Scientist: The target is a DUF1829 domain-containing protein.

Target sequence: MLAVNDLFYLASPMVSSLFLEDVVAWLDENGIRYTPNVKFTGKSGYDHLFDFVIPKSKKRPERILQAINRPSRDEAGATAFAWIDTREVRASDSRAYALPNDSERLVSSSVMDALNSYEVYPILWSKRQEAVEELVV

Starting minibinder: MTLEERALNQHELFKSVLRSYQKLVLTMVDNDFKSGKINRAEYEAIYKERDDYFSMALLKKKEMYKREIAAIRS

Predicted starting complex, target first:
């Protein structure tokens, strides 16, 4: 009965509660400050929900972080559009990151290309510790 | 993957994304009208504004893709 596959597929990222809890635990464990579940109305008029916003500090700009539990080409595209649509209404130095979950399978080059092409910088979940310094300040 | 294949894949992906968001946004405007949140004059103006935004975005991506392909082939 729920005919919302297109909306589910494109309007909000599918993030399992278990993976999102793992990301929260990781952020907390490393002392990374964030505001969860932040909504921004994009230039298009569409309201985008972002999983985490890491506030601006003296050394780092505002950073927006999206968890992608089941990375797919289409989810990467939706994340990229959410960022492109939102960055027009954020500070010029704001940055976007995605956390694609590669714990169960490799993340394809198509997914990585989609994210990088639109300056959503991917942090593979398996390599998350390499990004802590970027996020903790 | 070749540069041309990479360019085509990204173009088709983003075109698909734009069309899907266009559908979502216009459906939201339709629903606002049906629920009485906006009147007919507001509905017509907002619908056109949102639809024009996506139409222009799709045209811009098409032109960017053509330029990218031309650069690759030069």

Colleague: All structures and outcomes here are computed predictions, not laboratory measurements.

Scientist: What does L24V do in the binder's first helix?

Colleague: The starting design, our reference, has no reliable placement on the target, so L24 has no assignable partners. The variant ranks worse. Its placement is also uncertain, and contacts cannot explain the drop.

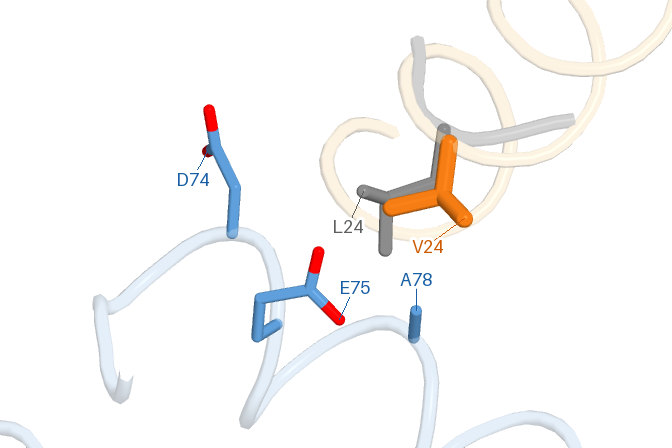
L24V near target D74, E75 and A78, with the old binder overlaid on the new pose, the old side chain gray, the new orange and target residues blue. Here and below, any dashes link polar atoms that lie close in one sampled model; the text follows the consensus of the predictions, so the two can differ.

Scientist: And Y53L, in the second helix?

Colleague: Y53's partners are likewise unknown. This is a poorer predicted binder, still without a dependable pose to interpret.

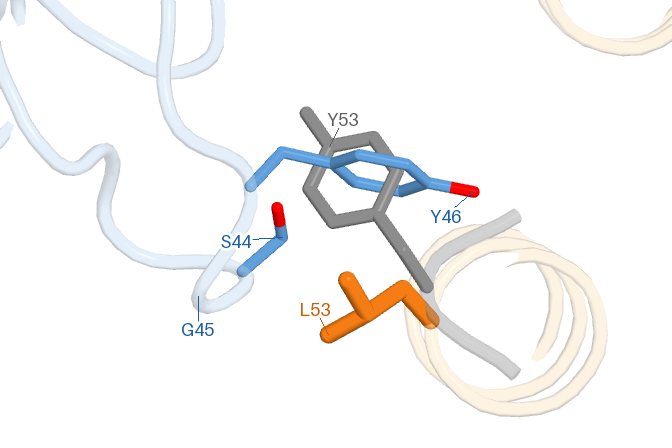
Y53L near target S44, G45 and Y46, with the old binder overlaid on the new pose.

Scientist: What about K61I, further along that helix?

Colleague: K61 cannot be placed against the target either. The swap is predicted to impair binding, and the docking remains unresolved.

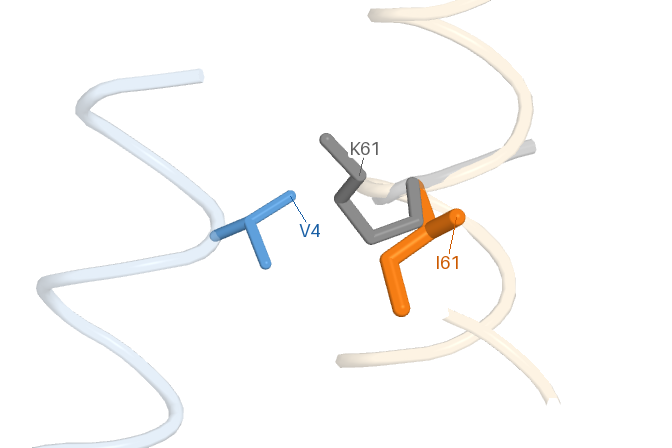
K61I near target V4, with the old binder overlaid on the new pose.

Scientist: How does Y21R fare in the first helix?

Colleague: Y21 has no trustworthy contacts in the reference. Arginine ranks worse, with no settled structure to suggest why.

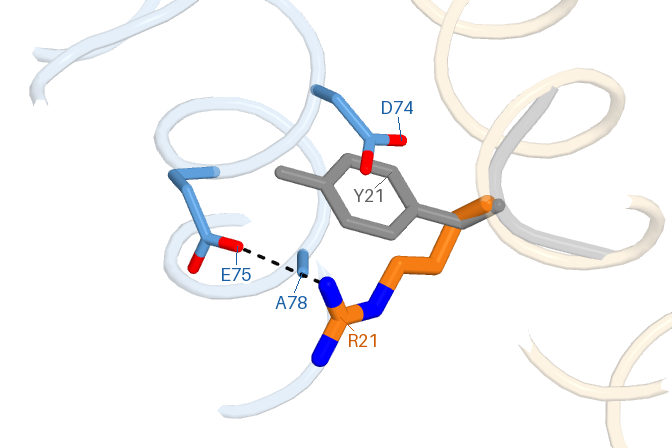
Y21R near target D74, E75 and A78, with the old binder overlaid on the new pose.

Scientist: Back at position 24, what about L24K?

Colleague: The leucine's contacts are still undefined. With lysine, the modelled interface improves greatly, and this becomes the reference. The binder now has a credible pose, with K24 against target Y46. Lysine probably lays its long carbon chain along the ring while keeping its charged tip in water, a combination neither leucine nor valine offers.

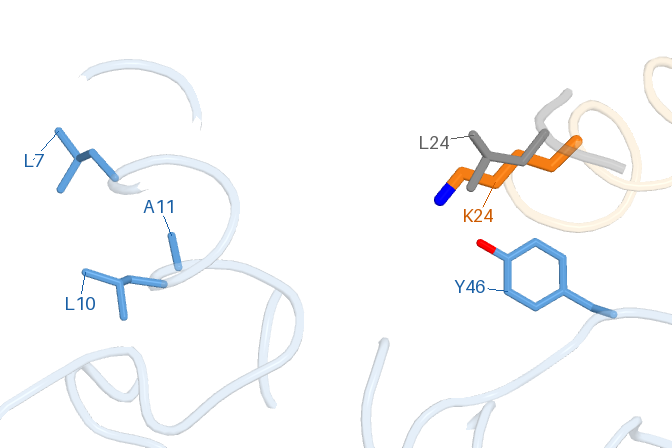
L24K with target L7, L10, A11 and Y46.

Scientist: With K24 in place, what does V17Y do?

Colleague: V17, in the first helix, rests against target G77 and F81. The variant ranks far worse. It loses its reliable placement, perhaps because tyrosine is too large for a spot so close to the target helix.

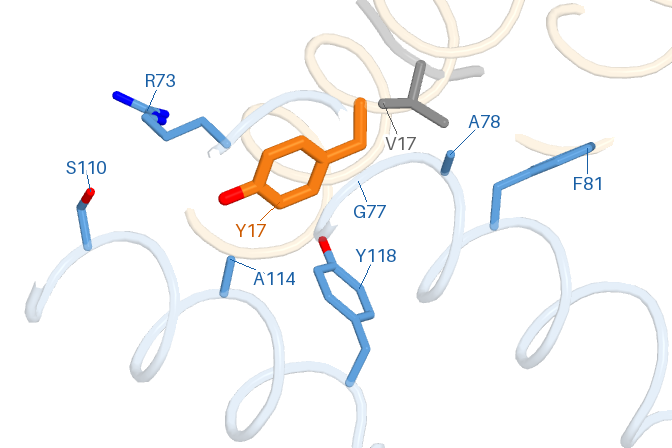
V17Y amid target residues including G77, A78 and F81.

Scientist: And Y21I, one turn along?

Colleague: Y21 touches two target aromatics, Y46 on a strand and F81 on a helix. Isoleucine makes a much poorer predicted binder. The pose becomes uncertain; a short, branched side chain plausibly cannot span both rings.

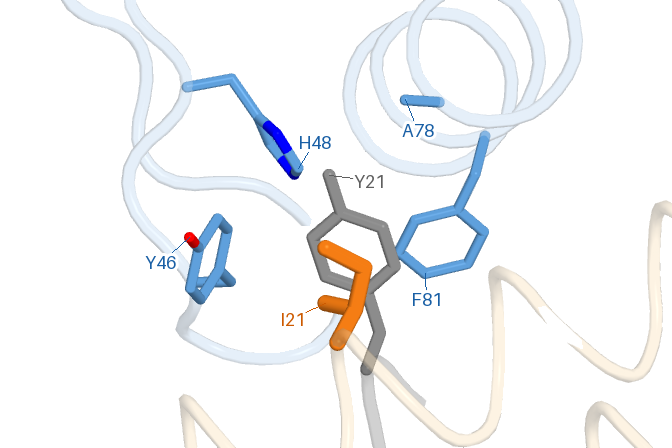
Y21I with target Y46, H48, A78 and F81.

Scientist: What happens with K61E?

Colleague: In this reference, K61 lies against target Y118. The swap is predicted to improve binding and is carried forward. E61 hydrogen-bonds to Y118, and binder M64 gains contact with the same residue. A carboxylate can accept a bond from the tyrosine hydroxyl, as lysine and isoleucine cannot, which may explain the gain.

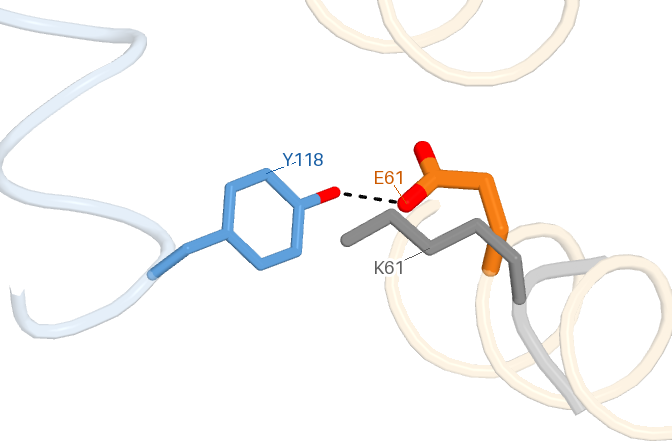
K61E beside target Y118.

Scientist: The reference now has K24 and E61. What about Q10Y?

Colleague: Q10, in the first helix, touches target A114 and hydrogen-bonds to its backbone. The modelled interface deteriorates sharply. Y10 contacts target D113 and A114, with its hydrogen bond going to D113 instead. A rigid ring may fit badly against this helix, even though it finds a polar partner.

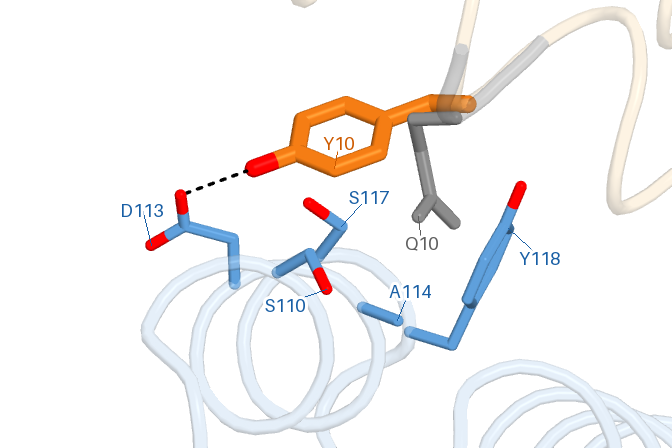
Q10Y with target S110, D113, A114, S117 and Y118.

Scientist: How does R50A turn out in the second helix?

Colleague: R50 lies against S44 in a target loop and hydrogen-bonds to its backbone. This step ranks far worse. The binder adopts a different pose, where A50 only grazes target L7. That suggests the arginine helps fix the binder's orientation through a bond that alanine's side chain cannot make.

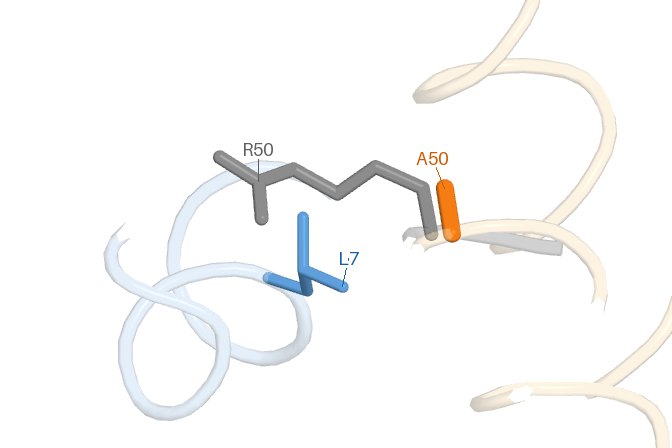
R50A near target L7, with the old binder overlaid on the new pose.

Scientist: What does the charge reversal R6E do?

Colleague: R6, early in the first helix, forms a salt bridge with target D113. The result is a poorer predicted binder. E6 puts a negative charge beside the aspartate, and binder Q10 loses its bond to the target's A114 backbone. Repulsion probably unsettles this end of the interface.

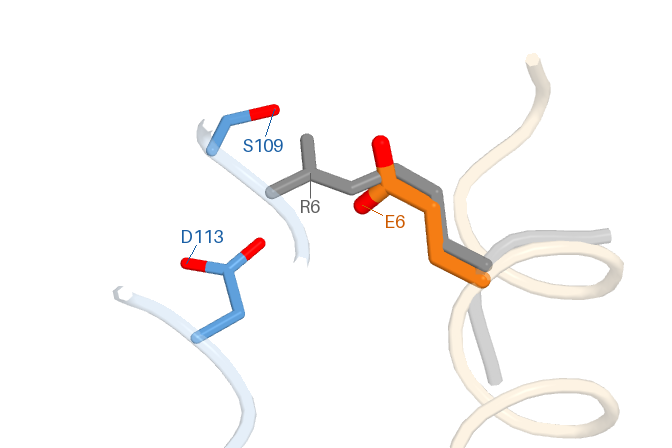
R6E with target S109 and D113.

Scientist: And F14L, in the middle of that helix?

Colleague: F14 nestles among target A80, F81, I84 and Y118. The modelled interface deteriorates. Leucine keeps only Y118, which binder M64 no longer touches. Binder Q10 and L13 gain contacts with target D113 and G77 respectively, but these apparently cannot replace the broad ring's coverage of the hydrophobic patch.

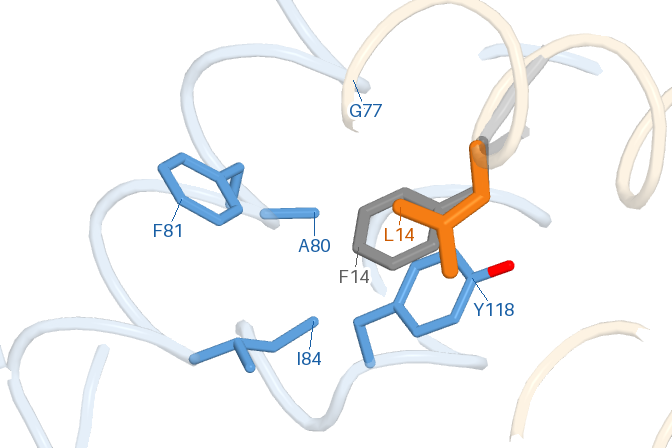
F14L with target G77, A80, F81, I84 and Y118.

Scientist: What about Y21M?

Colleague: Y21 still spans target Y46 and F81. Methionine ranks worse. It reaches both rings, and binder Q10 and L13 again pick up target D113 and G77, but binder K24 loses Y46. The flat tyrosine may organize this cluster in a way a flexible chain does not.

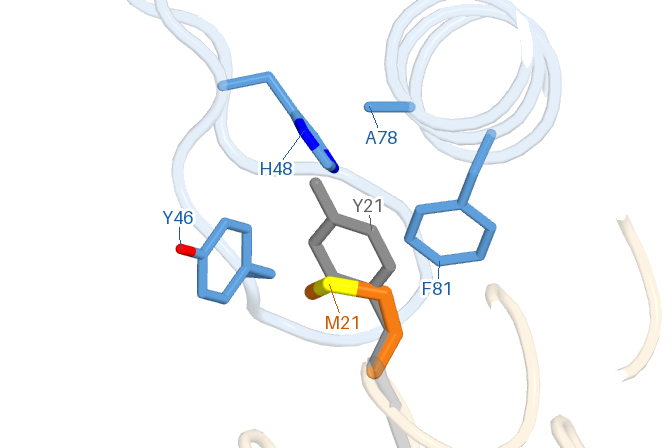
Y21M with target Y46, H48, A78 and F81.

Scientist: How does Q10R compare with the reference?

Colleague: Q10 has its contact and backbone bond with target A114. Arginine gives a far better predicted binder, which becomes the reference. R10 instead lies along target S117 and Y118 and hydrogen-bonds to Y118, while binder M64 gains S117. Its length and polar tip probably let it join E61 around that tyrosine, so both binder helices bond to one target residue.

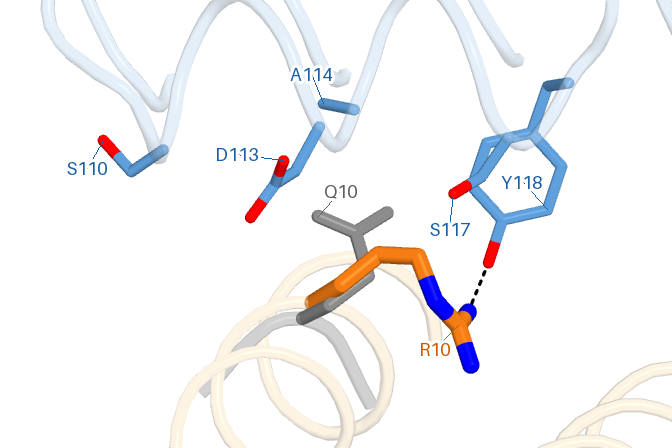
Q10R with target S110, D113, A114, S117 and Y118.

Scientist: With R10 carried forward, what does F14H do?

Colleague: Here F14 contacts target A80, F81 and Y118. The swap is predicted to impair binding severely. H14 touches target A114 and Y118 and hydrogen-bonds to S117, leaving A80 and F81. Binder R10 trades its hold on Y118 for contact with target D113, and binder Y53 stops resting against target D85. The smaller, polar ring seems to abandon the hydrophobic patch and disturb its neighbours.

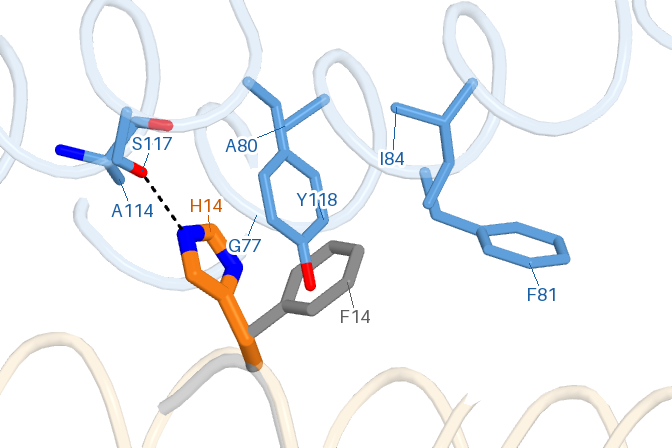
F14H amid target residues including A80, F81, A114, S117 and Y118.

Scientist: And R10F?

Colleague: R10 touches target S117 and Y118, bonding to the latter. This step ranks much worse. F10 contacts target A114, S117 and Y118 but cannot make the hydrogen bond. Binder F14 gains target I84, while binder M64 loses S117. Together with the tyrosine result, this suggests that an aromatic ring is a poor substitute for a flexible, polar side chain here.

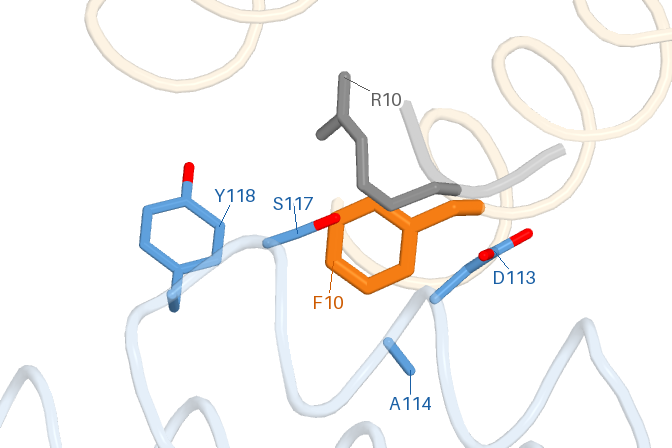
R10F with target D113, A114, S117 and Y118.

Scientist: Which design ranks best overall?

Colleague: The one combining L24K, K61E and Q10R. It ranks far better than the start and has a confidently predicted interface.

Its sequence: MTLEERALNRHELFKSVLRSYQKKVLTMVDNDFKSGKINRAEYEAIYKERDDYFSMALLKEKEMYKREIAAIRS

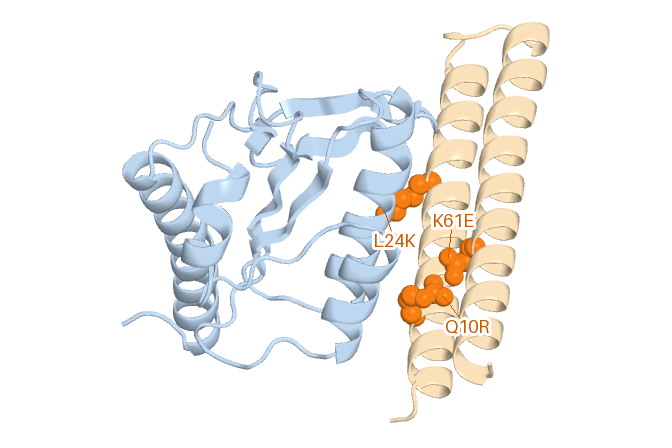
The whole final complex, with the target pale blue, the binder pale orange and the changed side chains R10, K24 and E61 as orange spheres.

Scientist: So what does this target want from a binder?

Colleague: The predictions favor a hydrophobic centre around target F81, covered by binder F14, V17, L18, Y21 and F54. Among the residues compared, they prefer phenylalanine at 14, compact valine at 17 and tyrosine at 21. That tyrosine also meets target Y46, alongside binder V25, M28 and the long, charged K24.

Around this centre, they favor matched polar partners. Binder R6 pairs with target D113, R50 bonds to the target's S44 backbone, and Y53 bonds to target D85. Binder R10 and E61 both hydrogen-bond to target Y118, with binder M64 alongside.

They disfavor a bulky ring at binder position 17, aromatics at 10, a negative charge at 6, smaller or more polar replacements for F14, giving up the ring at 21, and trimming R50 to alanine.